Reading a Charged Surface: A Nanobody on a YhcH/YjgK/YiaL Family Protein

The target is a YhcH/YjgK/YiaL family protein from the Terrabacteria group, and its site poses a problem of mixed charge. Lysines and arginines (Lys36, Lys48, Lys52, Lys96, Arg100, Arg126, Lys143) sit among acids (Glu34, Glu50, Glu56, Glu60, Asp67), with only small oily patches such as Ile90 and Val141. A binder must match each charge with its opposite and still find something greasy to cover. The binder is a nanobody, which reaches out with three loops. Every structure and effect below is computed, resting on how a prediction model judges the interface, and nothing has been measured. Residues are numbered in order along each chain as shown, not by an antibody scheme.

Target: MIIDKMDNILLYKSMVTNLEAGLNAIKQLEVFEEGKYTFEGGFYMIQKGETKSLEEGTFEAHRKYIDIQIVVDGSEEVAWSDIKDLTTVIEYDDTKDAERFEGDKSHNILVSKDMFYIAFPHDAHRATGHTKEKHSYTKIVMKLPVEA

Starting nanobody: QVQLVESGGGSVQAGGSLRLSCAASGTIRSIEAIGWFRQAPGKEREGVAALRIYGGGTYYADSVKGRFTVSLDNAKNTVYLQMNSLKPEDTALYYCAAAPSSEMSYFEASDYDYWGQGTQVTVSA

Predicted structure:
């Protein structure tokens, strides 16, 4: 899983199909209204919420889309694991593009304003968590296709 | 692993009110959102309201804004849909659904893993 500041995101351009198209689609945003937005090459969602204890919930991973999450305000903690180290609890569903897993959440990191992470198909993640106290977030969840 | 049971459906005259309940059981601590969907005869299932369990965000389709309110009772593990100022167009089979992912569009049925059996709402003119 890649975690970095937005100023560095173009370093990963060759690893992520349609990355520049996705960045152009969000470039003009001044107000972050919740919803789902499509563009030629992918889609993104804008989400606002409060975090949940990281120990609760399950990991997820995707097979059709690379998952790029950008924190635009506030913060969240994300747990990471390779899917090979986890136990499937909900089998992959083609219509959701998701498989869900249980396992160790000891690999986790705070993602703050102007940071992002990129989850490839082997990167299981449990987003929107906290290890200590609840906090709020506003984030973009961008889905870009895994190149066939 | 999550079971959802709807109740509170029935028949009402236009302008009336109904309160639907969605009782959740099982591995409910893994659920991030609850949505209400409806399907009228001969139509596609559509999202009408949703609630994010953490952070309290609520979302409504344009056709029900100002008339419907979704709420959560954590002590009872129950989500409610208060439907006021009901219209004949609101006649449908109403489903509650649960999503274990925060990466979702609230009105996209394919983003929800768990579904109830539905409760009928009939609004007469």
């Amino acid at each position: 899983m890649i975690i970095d500041k937005m100023d560095n995101i173009l370093l990963y351009k060759s690893m992520v199909t349609n990355l520049e198209a996705g960045l152009n689609a969000i470039k003009q945003l001044e107000v972050f209204e919740e919803g789902k937005y499509t563009f030629e090459g992918g889609f993104y969602m804008i989400q606002k919420g409060e975090t949940k204890s990281l120990e609760e919930g399950t990991f997820e991973a995707h097979r059709k889309y690379i998952d790029i999450q950008i924190v635009v305000d506030g913060s969240e903690e994300v747990a990471w694991s390779d899917i090979k180290d986890l136990t499937t609890v909900i089998e992959y569903d083609d219509t959701k593009d998701a498989e869900r897993f249980e396992g160790d959440k000891s690999h986790n990191i705070l993602v703050s304003k102007d940071m992002f992470y990129i989850a490839f198909p082997h990167d299981a993640h449990r987003a929107t968590g906290h290890t200590k106290e609840k906090h709020s977030y506003t984030k973009i969840v961008m889905k870009l296709p895994v190149e066939a | 692993q999550v079971q959802l049971v709807e109740s509170g459906g029935g028949s009402v005259q236009a302008g009336g009110s109904l309160r639907l309940s969605c009782a959740a059981s099982g591995t409910i601590r893994s659920i991030e959102a609850i949505g209400w969907f409806r399907q009228a005869p001969g139509k596609e299932r559509e999202g009408v309201a949703a609630l994010r369990i953490y952070g309290g965000g609520t979302y409504y389709a344009d056709s029900v804004k100002g008339r419907f309110t979704v709420s959560l009772d954590n002590a009872k593990n129950t989500v409610y849909l208060q439907m006021n100022s009901l219209k004949p167009e609101d006649t449908a089979l109403y489903y509650c659904a649960a999503a274990p992912s925060s990466e979702m569009s609230y009105f996209e049925a394919s983003d929800y893993d768990y579904w109830g059996q539905g409760t009928q709402v009939t609004v007469s003119a």

In the starting model, the third loop does much of the work: the binder's Glu103 pairs with the target's Lys143 and hydrogen-bonds to His62, Gln69 and His125. In the second loop, Arg52 forms a salt bridge with Glu34. In the first, Arg29 pairs with Glu56, and Glu32 with Lys52 and Arg126.

1. What happens when two tyrosines go in, Arg52Tyr in the second loop and Ser101Tyr in the third? Predicted binding is far weaker, and the starting design remains the incumbent. Arg52 had paired with the target's Glu34 and Ser101 had hydrogen-bonded to Glu60. The model settles on no reliable placement for the variant, so its new contacts can't be read. Losing the positive charge opposite Glu34 may contribute.

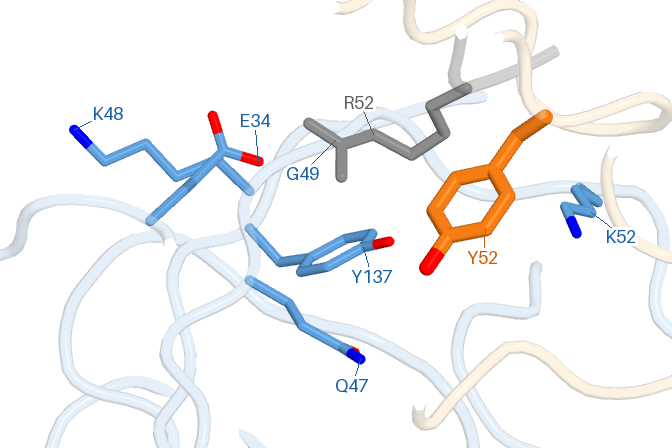
Arg52Tyr near the target's Glu34, Lys48 and Lys52, with the old side chain in gray, the new one in orange and target residues in blue. Dashes in these pictures mark polar contacts in a single prediction; the discussion ignores those that don't recur across predictions.

2. Can Ser30Leu in the first loop and Ser102Asp in the third make more of their surroundings? Predicted binding is improved, and this variant becomes the incumbent. Ser30 had made only slight contact with Lys52 and Gly57, while Leu30 packs against the target's Ile90. Residue 102 trades a backbone hydrogen bond to Gln47 for a salt bridge between Asp102 and Lys52. The whole pose moves too: Arg29 now pairs with Glu102 instead of Glu56, and Glu32 with Arg100. A likely reason is that each new side chain suits its neighbor, oily to oily and acid to base, though the two mutations arrive together.

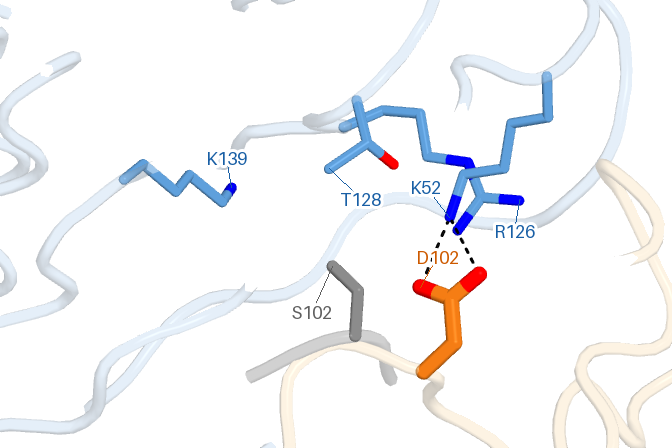
Ser102Asp beside the target's Lys52, Arg126, Thr128 and Lys139.

3. How does the incumbent take Gly55Arg, Ser101Tyr and Asp113Phe together? Computed binding goes down sharply, and the incumbent stays. Gly55 had offered a backbone hydrogen bond to the target's Lys134, Ser101 had bonded to Glu60, and Asp113 had sat uncomfortably near Asp93, another acid. Once more the model gives no dependable pose, so the contacts cannot explain the fall. One possible factor is Arg55, which brings positive charge to a neighborhood that already holds Lys52 and Lys134.

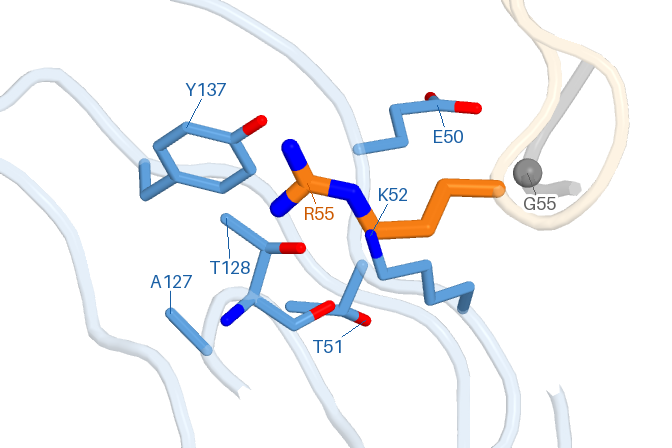
Gly55Arg laid onto the earlier design's pose, near the target's Glu50, Lys52 and Thr128.

4. Does the shape of the oily residue matter, with Leu30Ile in the first loop, when Ser110Arg enters the third? Predicted binding is much reduced, so the incumbent holds. Ile30 still packs on the target's Ile90 and adds Thr58, so the contacts show no obvious loss there. At 110, a backbone hydrogen bond to Lys96 disappears, and the new arginine lies close to Lys36. Repulsion between those two positive charges is a plausible cause, but the variant doesn't separate the mutations.

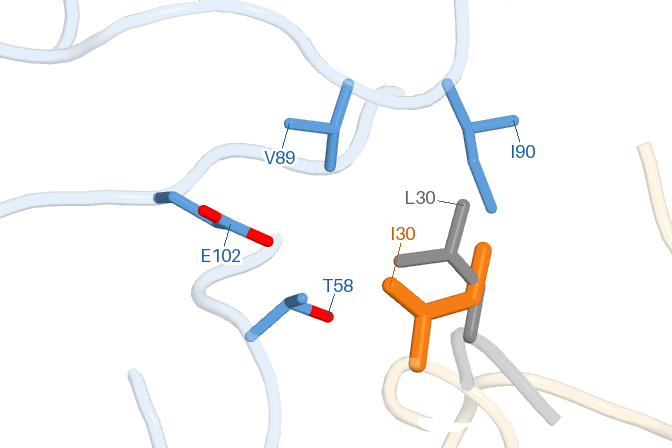
Leu30Ile beside the target's Thr58, Val89, Ile90 and Glu102.

5. What if the first two loops turn more polar, with Leu30Gln and Tyr54Arg, alongside Ser110Asn in the third? Predicted binding is far weaker, and the incumbent is kept. Gln30 gives up Ile90 for packing on Thr58 and a hydrogen bond to Glu102. Arg54 keeps Lys52 but loses the packing on Glu56 that Tyr54 had, while Asn110 retains its backbone bond to Lys96 and packs on Thr95. Elsewhere, Arg52 regains its salt bridge with Glu34, but those of Arg29 and Glu32 vanish. Placing a polar glutamine where leucine met an oily patch probably costs something.

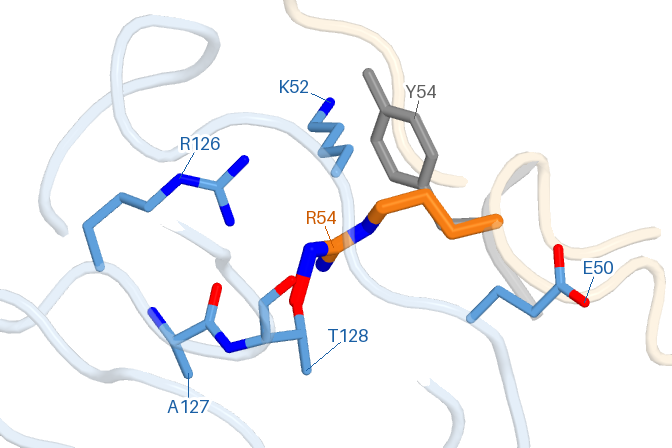
Tyr54Arg, with the old binder laid onto the new pose, near the target's Glu50, Lys52 and Arg126.

6. Can other basic residues stand in, through Arg29Lys, Arg52His and Asp102Arg? Computed binding drops a long way, leaving the incumbent in place. Lys29 loses the salt bridge with the target's Glu102 and only grazes Lys52. His52 lacks the hydrogen bonds Arg52 made to Tyr137 and the backbone of Glu50. Arg102 picks up several contacts, including Thr128 and Tyr137, but forfeits the salt bridge with Lys52. Reversing the charge at 102 beside a lysine is a reasonable suspect.

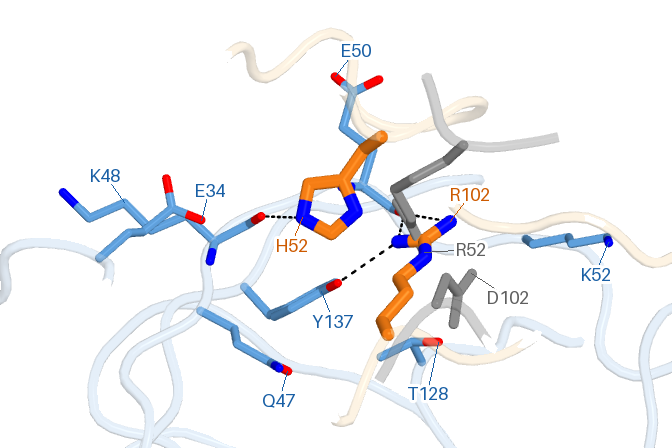
Asp102Arg and Arg52His among the target's Glu34, Glu50, Lys52 and Tyr137.

7. Would larger or oilier side chains help, with Tyr54Trp in the second loop and Glu103Tyr and Tyr112Leu in the third? Predicted binding is heavily reduced, and the incumbent survives. Trp54 keeps the packing on Lys52 and Glu56, and Leu112 touches Lys96 as lightly as Tyr112 did. The marked change is at 103: Glu103 had paired with the target's Lys139 and hydrogen-bonded to Gln69, whereas Tyr103 packs on Gln47. The pose also shifts, and Glu32 loses its salt bridge with Arg100. Tyrosine carries no negative charge to offer a lysine, which may be much of the trouble.

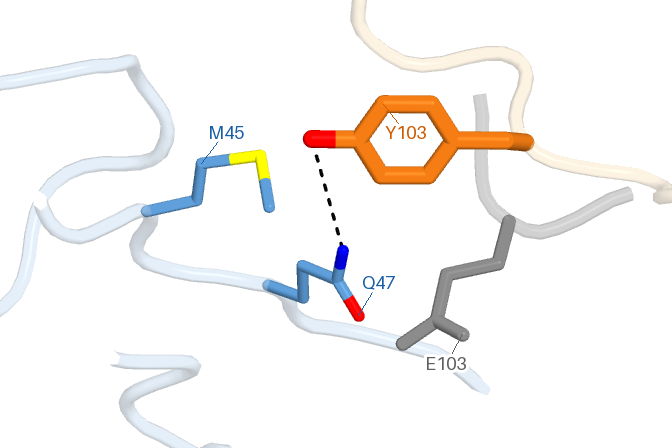
Glu103Tyr, with the old binder laid onto the new pose, near the target's Met45 and Gln47.

8. How much rests on one acid and one hydroxyl, tested by Glu32Asn in the first loop and Tyr59Phe in the second? Predicted binding is much weaker, so the incumbent carries on. Glu32 had paired with the target's Arg100 and Arg126; Asn32 holds no steady contact. Phe59 still packs on Glu34 but drops the hydrogen bond to the backbone of Lys48. The pose shifts, and Arg52 returns to Glu34. The simplest inference is that a neutral asparagine can't replace an acid between two arginines.

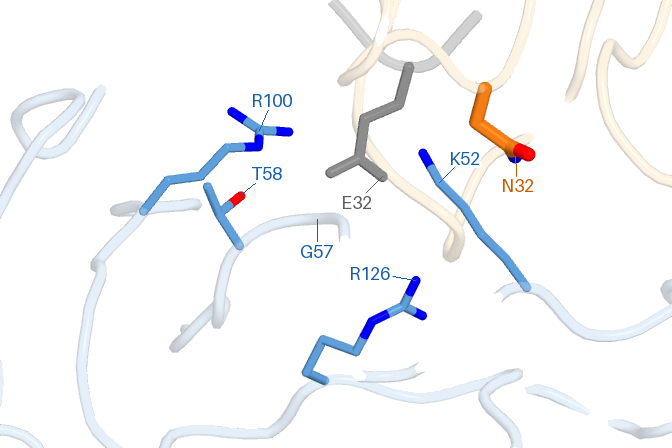
Glu32Asn near the target's Lys52, Thr58, Arg100 and Arg126.

9. What do Pro100Leu and Ser110Asp do to the third loop? Predicted binding is improved, and this variant becomes the new incumbent. The local changes are modest: Leu100 keeps its packing on the target's Ile90 and its backbone hydrogen bond to Arg100 but no longer packs on that arginine, and Asp110 keeps the backbone bond to Lys96. Elsewhere, Tyr54 reaches Gly57, Asp102 adds a backbone bond to Glu60 and Glu108 packs on Lys36. These extra contacts may help, but they don't show which mutation matters.

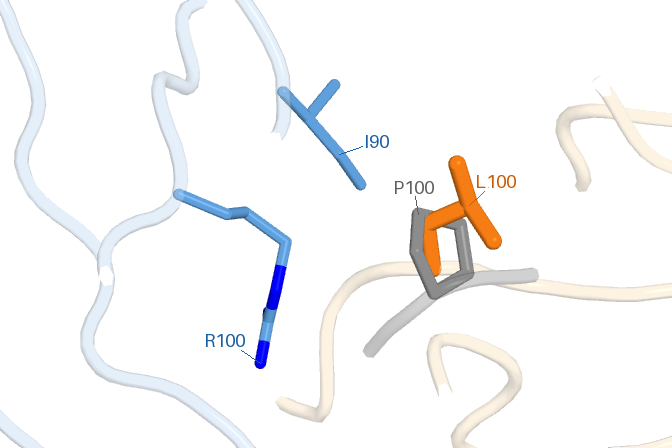
Pro100Leu beside the target's Ile90 and Arg100.

10. Can the interface spare two charges, through Arg52Asn and Glu103Leu? Predicted binding is weaker, and the incumbent stands. Arg52 had hydrogen-bonded to Thr128 despite sitting near Lys52; Asn52 just packs on that lysine. Leu103 surrenders the salt bridge with Lys143 and the hydrogen bonds to His62, Gln69 and His125, keeping only a backbone bond to Gln47. Tyr59 also loses its contacts with Glu34 and Lys48. An oily leucine probably suits this polar pocket poorly.

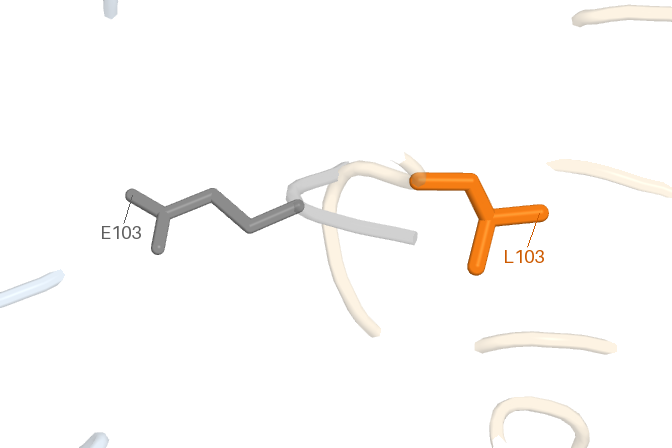
Glu103Leu, with the old binder laid onto the new pose and no target residue close enough to be drawn.

11. Are smaller side chains enough, with Asp102Ser and Glu103Asp side by side? Computed binding goes down steeply, and the incumbent remains. Ser102 preserves the backbone bonds to Gln47 and Glu60 but not the salt bridge with Lys52. Asp103 still pairs with Lys143 and bonds to His62, yet loses Gln69, His125 and the packing on Glu60 and Val141. Aspartate has the right charge but is shorter than glutamate, which may explain its reduced set of partners.

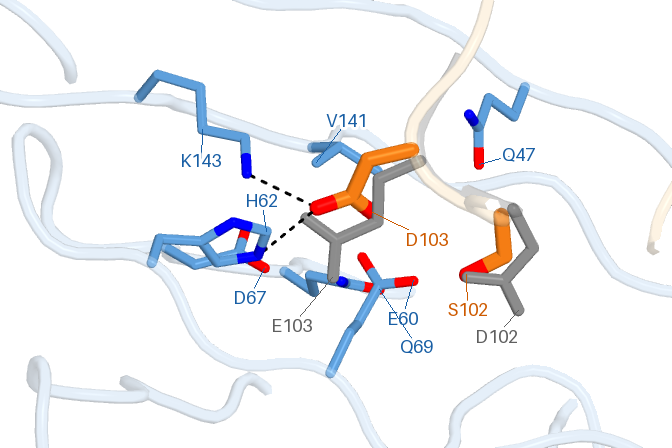
Glu103Asp and Asp102Ser among the target's Gln47, Glu60, His62 and Lys143.

12. Does Asp102Ser fare differently when paired with Gly55Arg? Predicted binding is again far weaker, and the incumbent is unchanged. Ser102 loses the same salt bridge with the target's Lys52, while Arg55 packs on that lysine and gives up the backbone bond to Lys134. Tyr54 leaves Gly57, and Tyr59 no longer packs on Glu34. Both mutations make the surroundings of Lys52 more positive, a likely handicap.

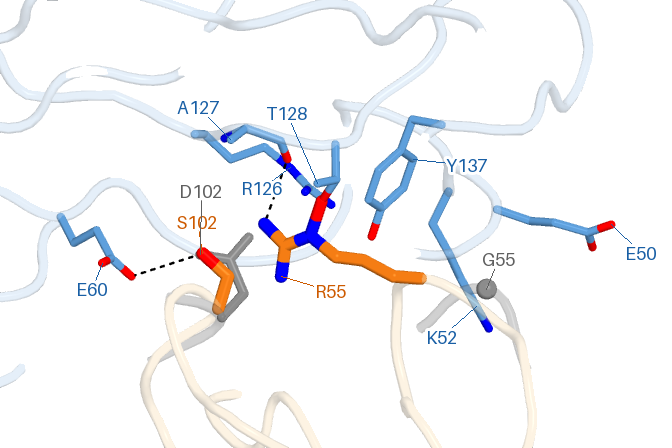
Asp102Ser and Gly55Arg near the target's Lys52, Glu60, Arg126 and Thr128.

13. What follows from three conservative swaps, Gly55Ser, Met104Ile and Glu108Asp? Predicted binding is stronger, and this variant takes over as incumbent. Ser55 loses the backbone bond to the target's Lys134 and only brushes its neighbors, so that bond seems dispensable here. Ile104 keeps the backbone bond to Gln47. Asp108 turns the packing of Glu108 on Lys36 into a salt bridge, and Ser105 now packs on the same lysine. The new charge pairing is the clearest candidate for the gain, though no variant isolates it.

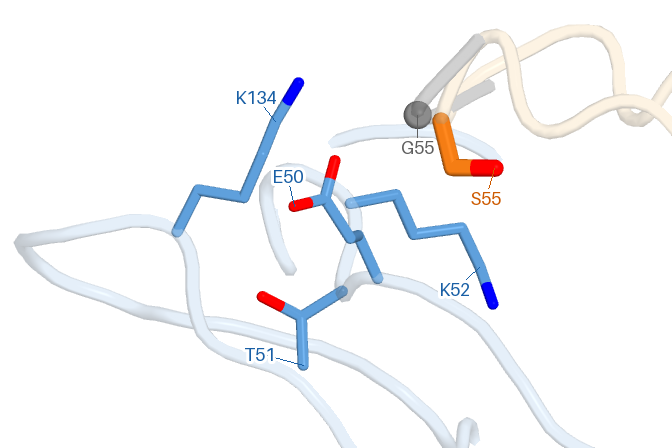
Gly55Ser near the target's Glu50, Thr51, Lys52 and Lys134.

14. Can the interface absorb Tyr59Ile, Leu100Gly and Asp102Arg at once? Predicted binding is drastically reduced, and the incumbent endures. Ile59 merely grazes Glu34 and lacks the hydrogen bond to the backbone of Lys48. Gly100 keeps its backbone bond to Arg100 but not the packing on Ile90. Arg102 exchanges the salt bridge with Lys52 for a position close to Arg126, another positive charge. That repulsion is a fair suspect, though three mutations share the result.

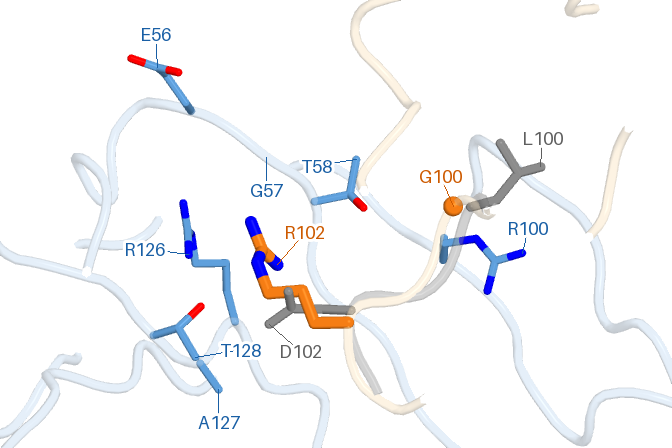
Asp102Arg and Leu100Gly near the target's Glu56, Arg100, Arg126 and Thr128.

15. What becomes of the second loop with Tyr54Asn, when Asp110Gln changes the third? Predicted binding is far weaker, and the incumbent keeps its place. Tyr54 had packed on the target's Lys52, Glu56 and Gly57; Asn54 reaches only Lys52. Position 110 makes slight contact with Lys96 before and after. Glu32 gains a salt bridge with Lys52, evidently not enough to compensate. Asparagine is smaller and not aromatic, so it likely covers less of this surface.

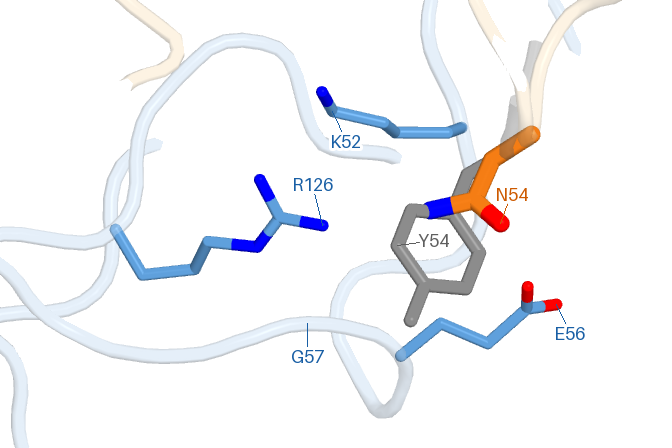
Tyr54Asn near the target's Lys52, Glu56, Gly57 and Arg126.

The best design overall is the variant with Gly55Ser, Met104Ile and Glu108Asp, built on the two earlier improvements. Its predicted binding is far stronger than the starting nanobody's.

Final nanobody: QVQLVESGGGSVQAGGSLRLSCAASGTIRLIEAIGWFRQAPGKEREGVAALRIYSGGTYYADSVKGRFTVSLDNAKNTVYLQMNSLKPEDTALYYCAAALSDEISYFDADDYDYWGQGTQVTVSA

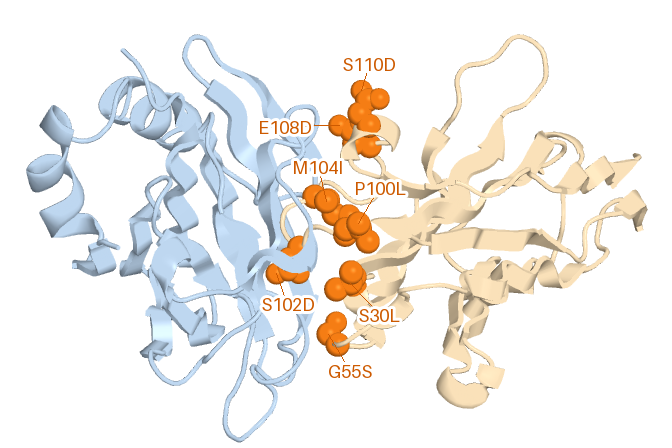
The whole final complex, with the target in pale blue, the binder in pale orange and the side chains that differ from the start as orange spheres.

What does this target want from a binder? The predictions favor acids facing its basic residues. Glu103 is the centerpiece, pairing with Lys143 amid several hydrogen bonds; tyrosine, leucine and even aspartate all appear in weaker variants. Asp102 suits Lys52, where serine and arginine fare poorly, and Glu32 answers Arg126. Asp108 and Asp111 both pair with Lys36.

Small oily side chains belong near Ile90: leucine at 30 and at 100. Tyr54 and Tyr59 appear worth keeping, one for its broad packing and the other for packing plus a hydrogen bond. Arg52 also looks worth keeping, even beside a lysine, since tyrosine, histidine and asparagine there all come with losses. Ser101, bonded to Glu60, is best left small, as both variants with tyrosine fall far.

What to avoid is added positive charge around Lys36, Lys52 and Arg126, as with arginine at 55, 102 or 110. Every variant here combines mutations, so these are patterns shared across variants, not proven effects of single residues, and whether any of these designs really binds is unknown.